Biochemist: The target is a BolA family transcriptional regulator from a Rhodobiaceae bacterium: MTQVCQIIEQKLRDTYTPQYLHISDESHLHAGHSGARPEGETHFRVHMVAALFDAMNRIDRQRHVLDCLADELQGPVHALALKLQSPKEAEKT

The starting design is a 77-residue minibinder: HIKRFKIRNYSVTVELYKGWIIILVPDDDNEGYKADENIGPSIAKGMSEKEILEFAREIAEIYIKEYEEERAKKALQ

The predicted pose of the binder on its target:
Amino acid sequence: MTQVCQIIEQKLRDTYTPQYLHISDESHLHAGHSGARPEGETHFRVHMVAALFDAMNRIDRQRHVLDCLADELQGPVHALALKLQSPKEAEKT
Amino acid sequence: HIKRFKIRNYSVTVELYKGWIIILVPDDDNEGYKADENIGPSIAKGMSEKEILEFAREIAEIYIKEYEEERAKKALQ
């Protein structure tokens, strides 16, 4: 459990070779659920920019990442916020 | 199964995928910024489809509020 964030980060870097990757533990920012307890590592936010996403629509990106991280997400993770962009989409920001 | 509804002027899409609740909040590509929520099976377990949609609406409302605040912040820069 204590290394879930590190494992997720490494796996995302290995799988997607992202131009940008930021992961934060937001367990306390989603306090609207009873599940947002102090175990930590229950709510993550990911912002990732990767060329692979250029070939995927928005829902496919979510599915792909959920499949990629299936083993890591079986544990304490209750919610995963994913901002998944192609490089072209990130340039518009 | 994909369901769609609106919160204010925002279209929200919800899909049940392998026990996850995938919640897509509007992607206004003109602004180029968006994030989506995926709620894990441990939270969704035992919920009816109607309960899931109501829960997804609550989550989407929070996310939309955050999104509106980010847009307002950019407008001031």

How does it sit?

Structural biologist: The structures and binding effects we discuss are all predicted rather than measured. Binder Asp36 and Asn38 pair backbones with target strand residues Leu82 and Leu80, and Asp36 forms a salt bridge with target Arg58. Binder Trp20, Ile22 and Leu24 cover a helical target surface including Ile59, Leu66 and Leu73. Alongside, binder Glu15, Tyr17 and Lys18 engage target Arg63 and Asp67.

Biochemist: Does the binder bind better with p.Tyr17Leu + p.Leu24Ile?

Structural biologist: No, it is predicted to bind worse. Leu17 lacks tyrosine's hydroxyl and loses the hydrogen bond to target Asp67. Ile24 still touches target Ile59, but no longer Arg58 or Gln62. Either loss could matter.

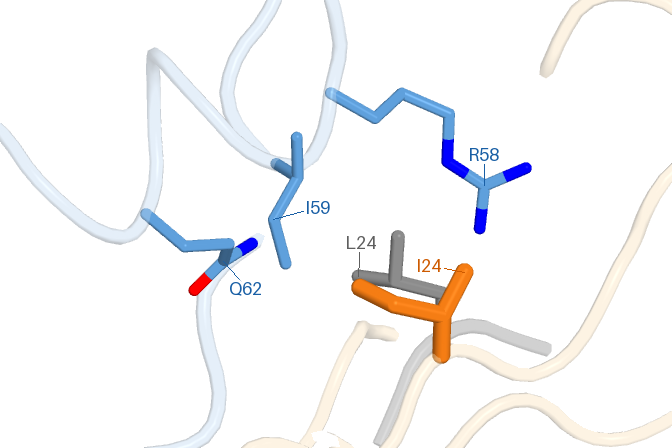
The p.Leu24Ile site with target Arg58, Ile59 and Gln62, showing the old side chain gray, the new orange and target residues blue. The close-ups each come from a single predicted structure, whose polar contacts are dashed; the discussion ignores those that don't recur across predictions.

Biochemist: With p.Gly40Asn + p.Ile62Pro, is binding tightened or loosened?

Structural biologist: Tightened, by the look of the prediction, so this becomes the parent. Loop residue Asn40 keeps glycine's backbone bond to target His78, rests against that residue, and adds hydrogen bonds to the target backbone at Leu73 and Val77. Pro62, in the binder's helix, makes no steady contact. The new amide plausibly helps, though its effect isn't isolated.

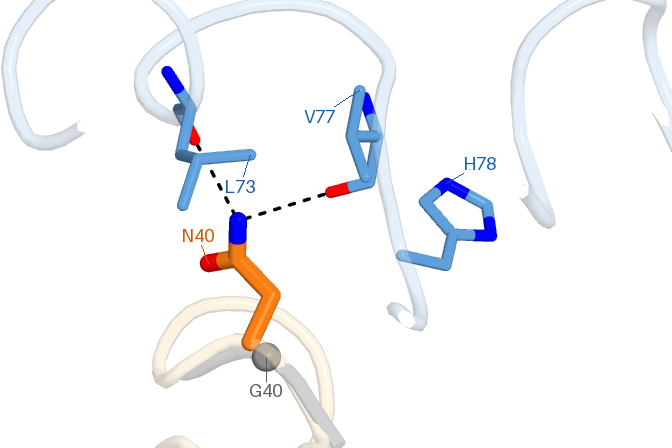
The p.Gly40Asn site with target Leu73, Val77 and His78.

Biochemist: Tell me whether p.Asp36Ala + p.Asn38Asp gains or loses affinity.

Structural biologist: It loses predicted affinity. Ala36 gives up the salt bridge to target Arg58 and hydrogen bonds to Gln62 and Leu82. Asp38 keeps its backbone pairing with target Leu80 but loses the side-chain bond there, so the binder's strand seems less firmly attached.

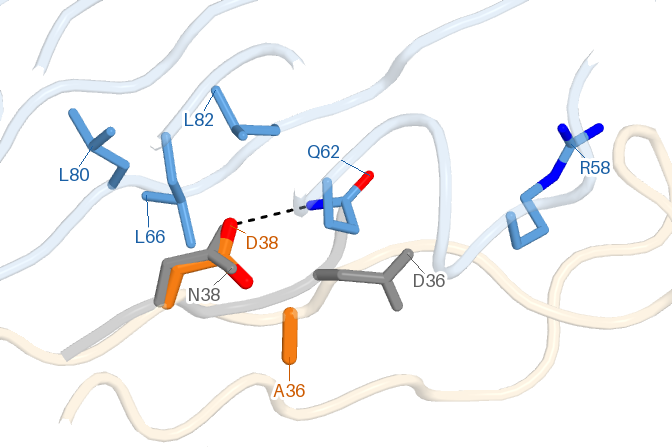
The p.Asp36Ala + p.Asn38Asp sites with target Arg58, Gln62, Leu66, Leu80 and Leu82.

Biochemist: Estimate whether p.Asn38Asp + p.Pro41Leu improves, impairs or maintains binding.

Structural biologist: It is expected to impair it. The binder shifts, and position 38 loses its hold on target Gln62, Leu66 and Leu80. Leu41 only grazes target His78 and Ala79. Removing proline may relax a useful loop shape.

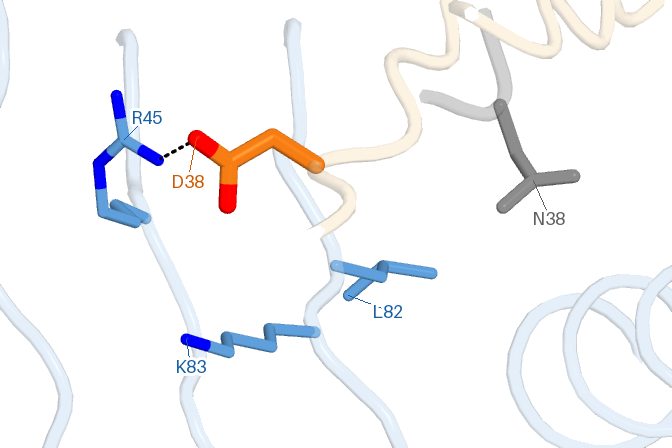
The p.Asn38Asp site with target Arg45, Leu82 and Lys83, the old binder overlaid on the new pose.

Biochemist: Does p.Lys34Arg + p.Asn38Asp render the binder less effective?

Structural biologist: Yes, less effective, as modelled. Strand residue Arg34 finds no steady partner. Asp38 cannot donate asparagine's side-chain hydrogen bond to the backbone of target Leu80, and binder Asp36 loses its bond to target Gln62.

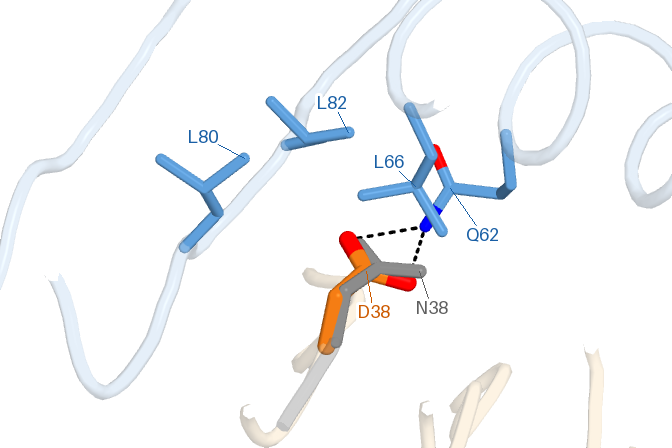
The p.Asn38Asp site with target Gln62, Leu66, Leu80 and Leu82.

Biochemist: Categorise p.Asp29Asn + p.Lys34Arg: affinity-enhancing, affinity-reducing or affinity-neutral.

Structural biologist: About neutral in the prediction, so the parent stays. Its Asp29 only brushes target Arg58, and its Lys34 target Arg45 and Lys83. The replacements engage no further. This points toward Asp38 as the previous variant's problem.

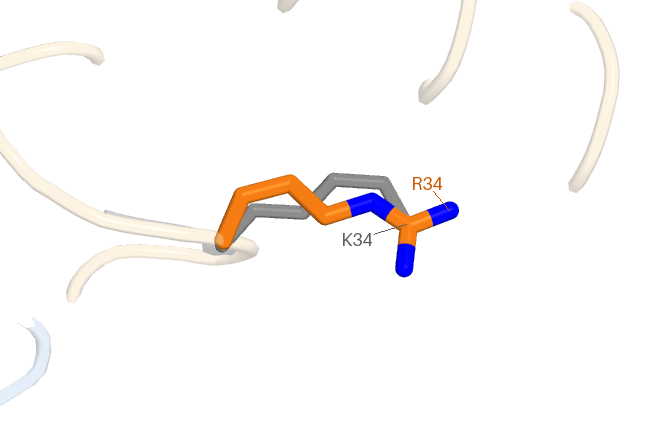
The p.Lys34Arg site, with no target residue near enough to draw.

Biochemist: Does it bind better with p.Glu15Met + p.Asp36Glu?

Structural biologist: No, predicted binding is far worse. Neutral Met15 still touches target Ile59 but loses the salt bridge to Arg63. Glu36 keeps its charge yet loses the bonds to target Arg58, Gln62 and Leu82, suggesting that side-chain length matters here.

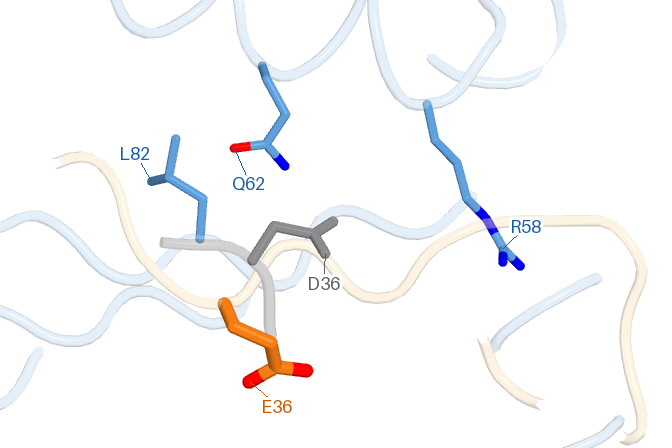
The p.Asp36Glu site with target Arg58, Gln62 and Leu82.

Biochemist: With p.Asp36Tyr + p.Glu37Tyr, is binding tightened or loosened?

Structural biologist: Loosened, going by the prediction. Tyr36 loses aspartate's polar network, and Tyr37 loses glutamate's packing against target Ala81. Both rings merely skim the target strand, so bulk seems a poor substitute.

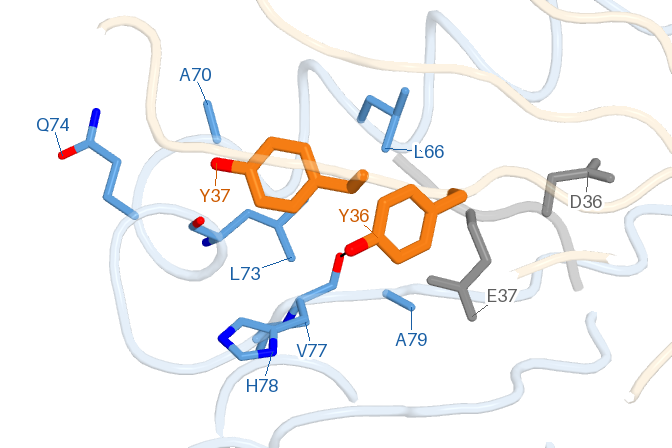
The p.Asp36Tyr + p.Glu37Tyr sites with target Leu66, Ala70, Leu73, Gln74, Val77, His78 and Ala79, the old binder overlaid on the new pose.

Biochemist: Does p.Pro26Ser + p.Tyr67Arg gain or lose affinity?

Structural biologist: It gains predicted affinity and becomes the parent. Ser26 hydrogen-bonds to target Arg58, previously reached by proline's backbone, while binder Val25 and Lys34 also engage that arginine. The binder's helical position 67 has no steady contact before or after. A small hydroxyl may suit the arginine's surroundings, but either mutation could contribute.

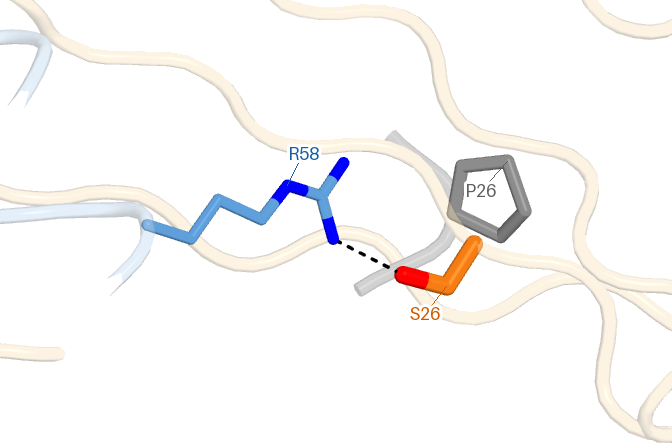
The p.Pro26Ser site with target Arg58.

Biochemist: Estimate whether p.Pro41Leu + p.Ser42Lys improves, impairs or maintains binding.

Structural biologist: It is expected to impair it greatly. Both loop positions gain contacts: Leu41 with target Ala79, and Lys42 with the target backbone at Leu73, Gly75, Val77 and His78. But the binder moves, and its Asp36 loses the bonds to target Arg58 and Gln62, which apparently outweighs those gains.

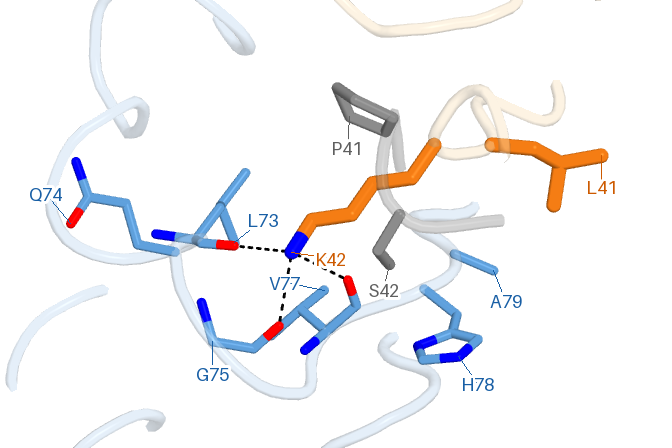
The p.Pro41Leu + p.Ser42Lys sites with target Leu73, Gln74, Gly75, Val77, His78 and Ala79, the old binder overlaid on the new pose.

Biochemist: Does p.Arg8Lys + p.Ala35Pro make the binder less effective?

Structural biologist: Yes, far less, as computed. Position 8 has no steady contact either way, while Pro35 gains packing against target Arg45, Ala81 and Lys83. The contacts don't readily explain the drop; proline, lacking a backbone NH, may strain the binder's strand.

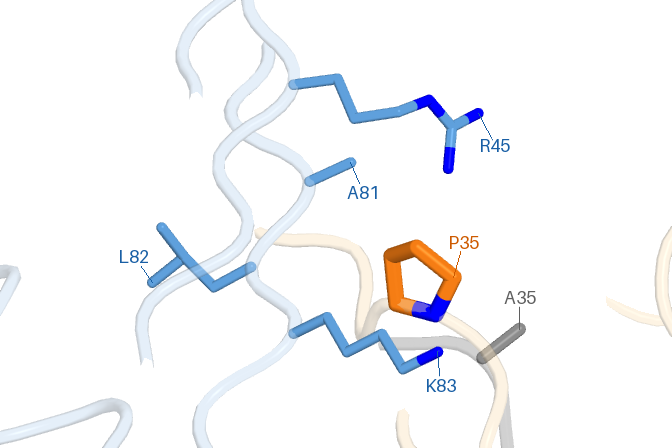
The p.Ala35Pro site with target Arg45, Ala81, Leu82 and Lys83.

Biochemist: Categorise p.Asp36Ala + p.Asn38Asp on this parent: enhancing, reducing or neutral.

Structural biologist: Strongly affinity-reducing, by prediction. Backbone pairing survives this time, but position 36 loses its side-chain bonds to target Arg58 and Gln62, and position 38 its side-chain bond to target Leu80. Strand pairing alone appears insufficient.

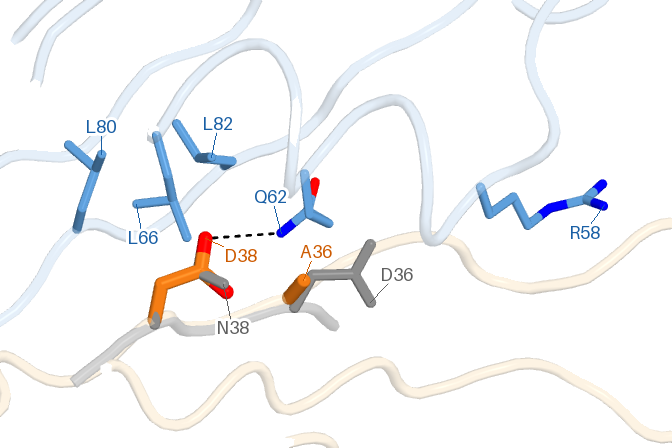
The p.Asp36Ala + p.Asn38Asp sites with target Arg58, Gln62, Leu66, Leu80 and Leu82.

Biochemist: Does it bind better with p.His1Ser + p.Ser42Lys?

Structural biologist: Yes, better in the prediction, making this the parent. Lys42 reaches the backbone of target Gly75 with a hydrogen bond that the shorter serine lacks. Position 1 has no steady contact, though it could contribute indirectly. Since Lys42 is accommodated here, Leu41 looks the likelier culprit in their earlier combination.

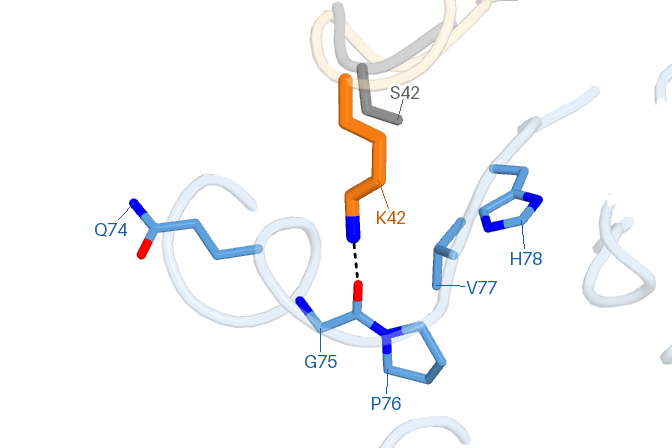
The p.Ser42Lys site with target Gln74, Gly75, Pro76, Val77 and His78.

Biochemist: With p.Asn38Asp + p.Phe55Leu, is binding tightened or loosened?

Structural biologist: Much loosened, as modelled. Asp38 again loses the side-chain bond to target Leu80 and places a charge against hydrophobic target Leu66. Helical position 55 makes no steady target contact, although shrinking it might disturb the binder's fold.

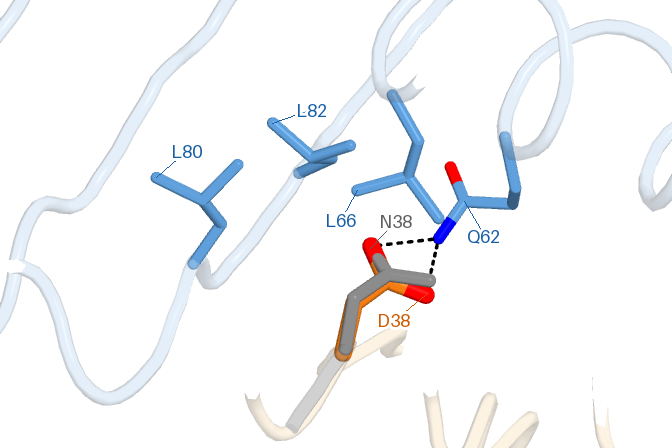
The p.Asn38Asp site with target Gln62, Leu66, Leu80 and Leu82.

Biochemist: Tell me whether p.Val25Leu + p.Pro41Leu gains or loses affinity.

Structural biologist: It loses a great deal of predicted affinity. Leu25 retains the backbone bond to target Arg58, and Leu41 meets target Ala79, but the binder shifts and its Asp36 loses the bond to target Gln62. Each Leu41 variant moves, suggesting that proline helps set the pose.

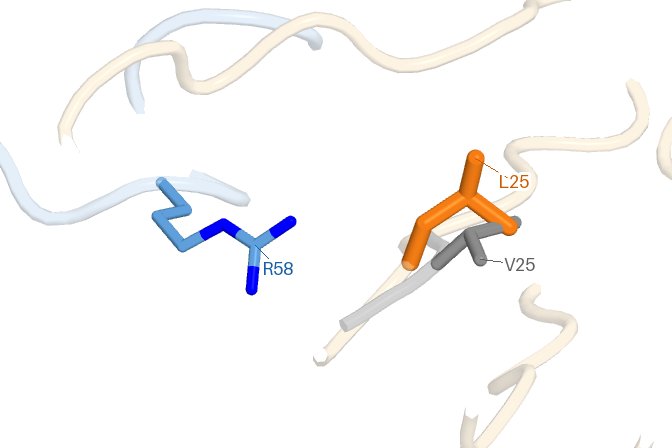
The p.Val25Leu site with target Arg58.

Biochemist: Would p.Val25Leu + p.Asn38Asp improve, impair or maintain binding?

Structural biologist: Severe impairment is expected. Leu25 keeps its backbone bond, but Asp38 now pairs with target Leu82 instead of Leu80 and takes over the salt bridge to target Arg58 from binder Asp36. The strand appears to slip out of register.

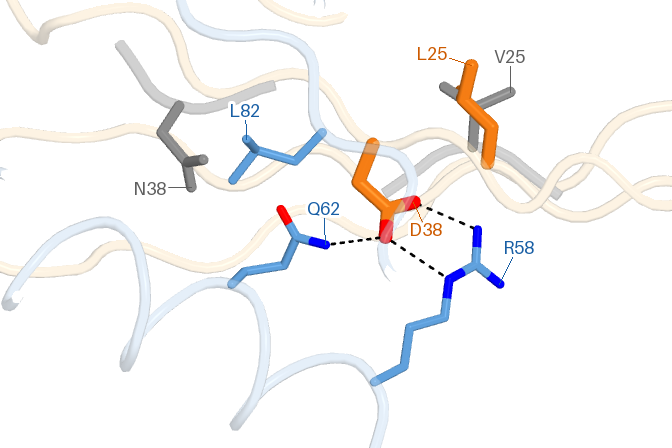
The p.Val25Leu + p.Asn38Asp sites with target Arg58, Gln62 and Leu82, the old binder overlaid on the new pose.

Biochemist: Does p.Tyr17Trp + p.Leu24Asp render the binder less effective?

Structural biologist: Yes, far less, by prediction. Trp17 reaches target Leu66 but loses the hydrogen bond to Asp67. Asp24 trades packing against target Arg58 and Ile59 for a salt bridge to that arginine, and binder Ile22 loses touch with target Ile59 and Leu66. The charge pair seemingly cannot repay these losses.

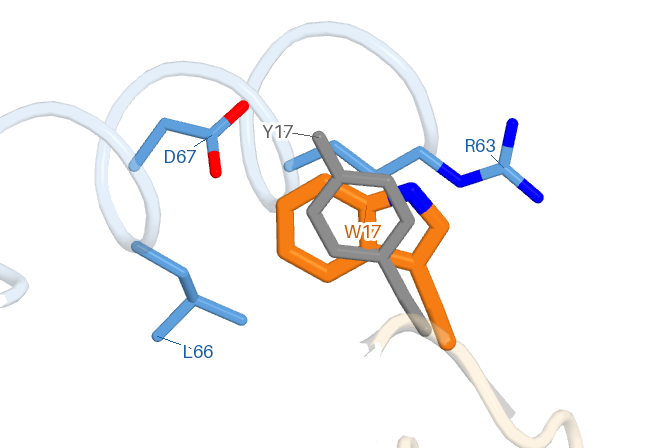
The p.Tyr17Trp site with target Arg63, Leu66 and Asp67.

Biochemist: Categorise p.Asn40Ala + p.Glu58Met: enhancing, reducing or neutral.

Structural biologist: Strongly affinity-reducing, as computed. The pose shifts, with position 40 leaving target Leu73, Val77 and His78 for Leu66 and Leu80. The binder's helical position 58 has no steady contact either way. That fits an anchoring role for the asparagine's amide.

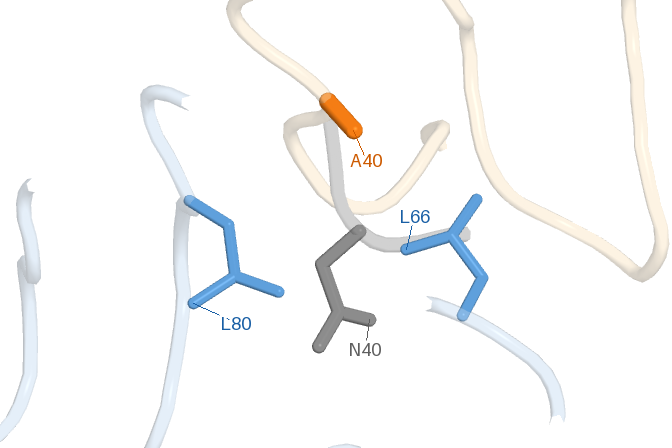
The p.Asn40Ala site with target Leu66 and Leu80, the old binder overlaid on the new pose.

Biochemist: Does it bind better with p.Leu24Gln + p.Val25Gln?

Structural biologist: No, predicted binding is far worse. Gln24 still lies against target Arg58 and Ile59, and Gln25 keeps the backbone bond to that arginine, so the contacts explain little. Polar amides may be costly where hydrophobic strand residues sit in the parent.

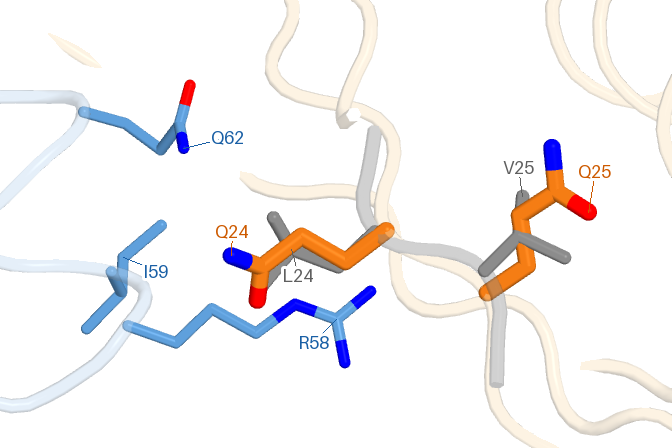
The p.Leu24Gln + p.Val25Gln sites with target Arg58, Ile59 and Gln62.

Biochemist: Which design is best overall?

Structural biologist: The one carrying p.His1Ser + p.Pro26Ser + p.Gly40Asn + p.Ser42Lys + p.Ile62Pro + p.Tyr67Arg. Its predicted binding is far better than the starting design's, and its interface is confidently modelled: SIKRFKIRNYSVTVELYKGWIIILVSDDDNEGYKADENINPKIAKGMSEKEILEFAREIAEPYIKEREEERAKKALQ

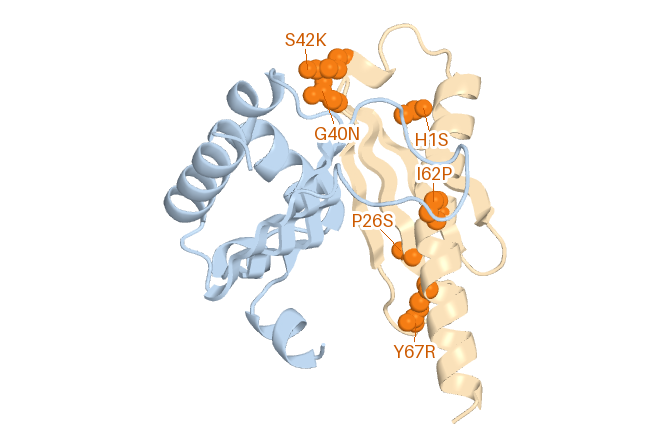
The final complex, with the target pale blue, the binder pale orange and side chains differing from the start as orange spheres.

Biochemist: What does this target want from a binder?

Structural biologist: The predictions favor a paired strand with short, acidic Asp36 facing target Arg58 and Gln62, and neutral Asn38 donating a hydrogen bond to the backbone of target Leu80. Against the target's helical surface, they favor hydrophobic binder residues Trp20, Ile22 and Leu24, bordered by Glu15, Tyr17 and Lys18 for charge pairing and hydrogen bonding, although positions 18, 20 and 22 are never varied. Gains accompany binder Ser26, Asn40 and Lys42, whose polar groups reach target Arg58 or the target backbone from Leu73 to His78.

Because the mutations come in pairs, individual roles remain inferences. Still, the predictions argue against replacing binder Asp36 or Pro41, or introducing aspartate at 38, proline at 35, or polar residues at 24 and 25. They favor added contacts that leave the strand's register and its side-chain bonds intact.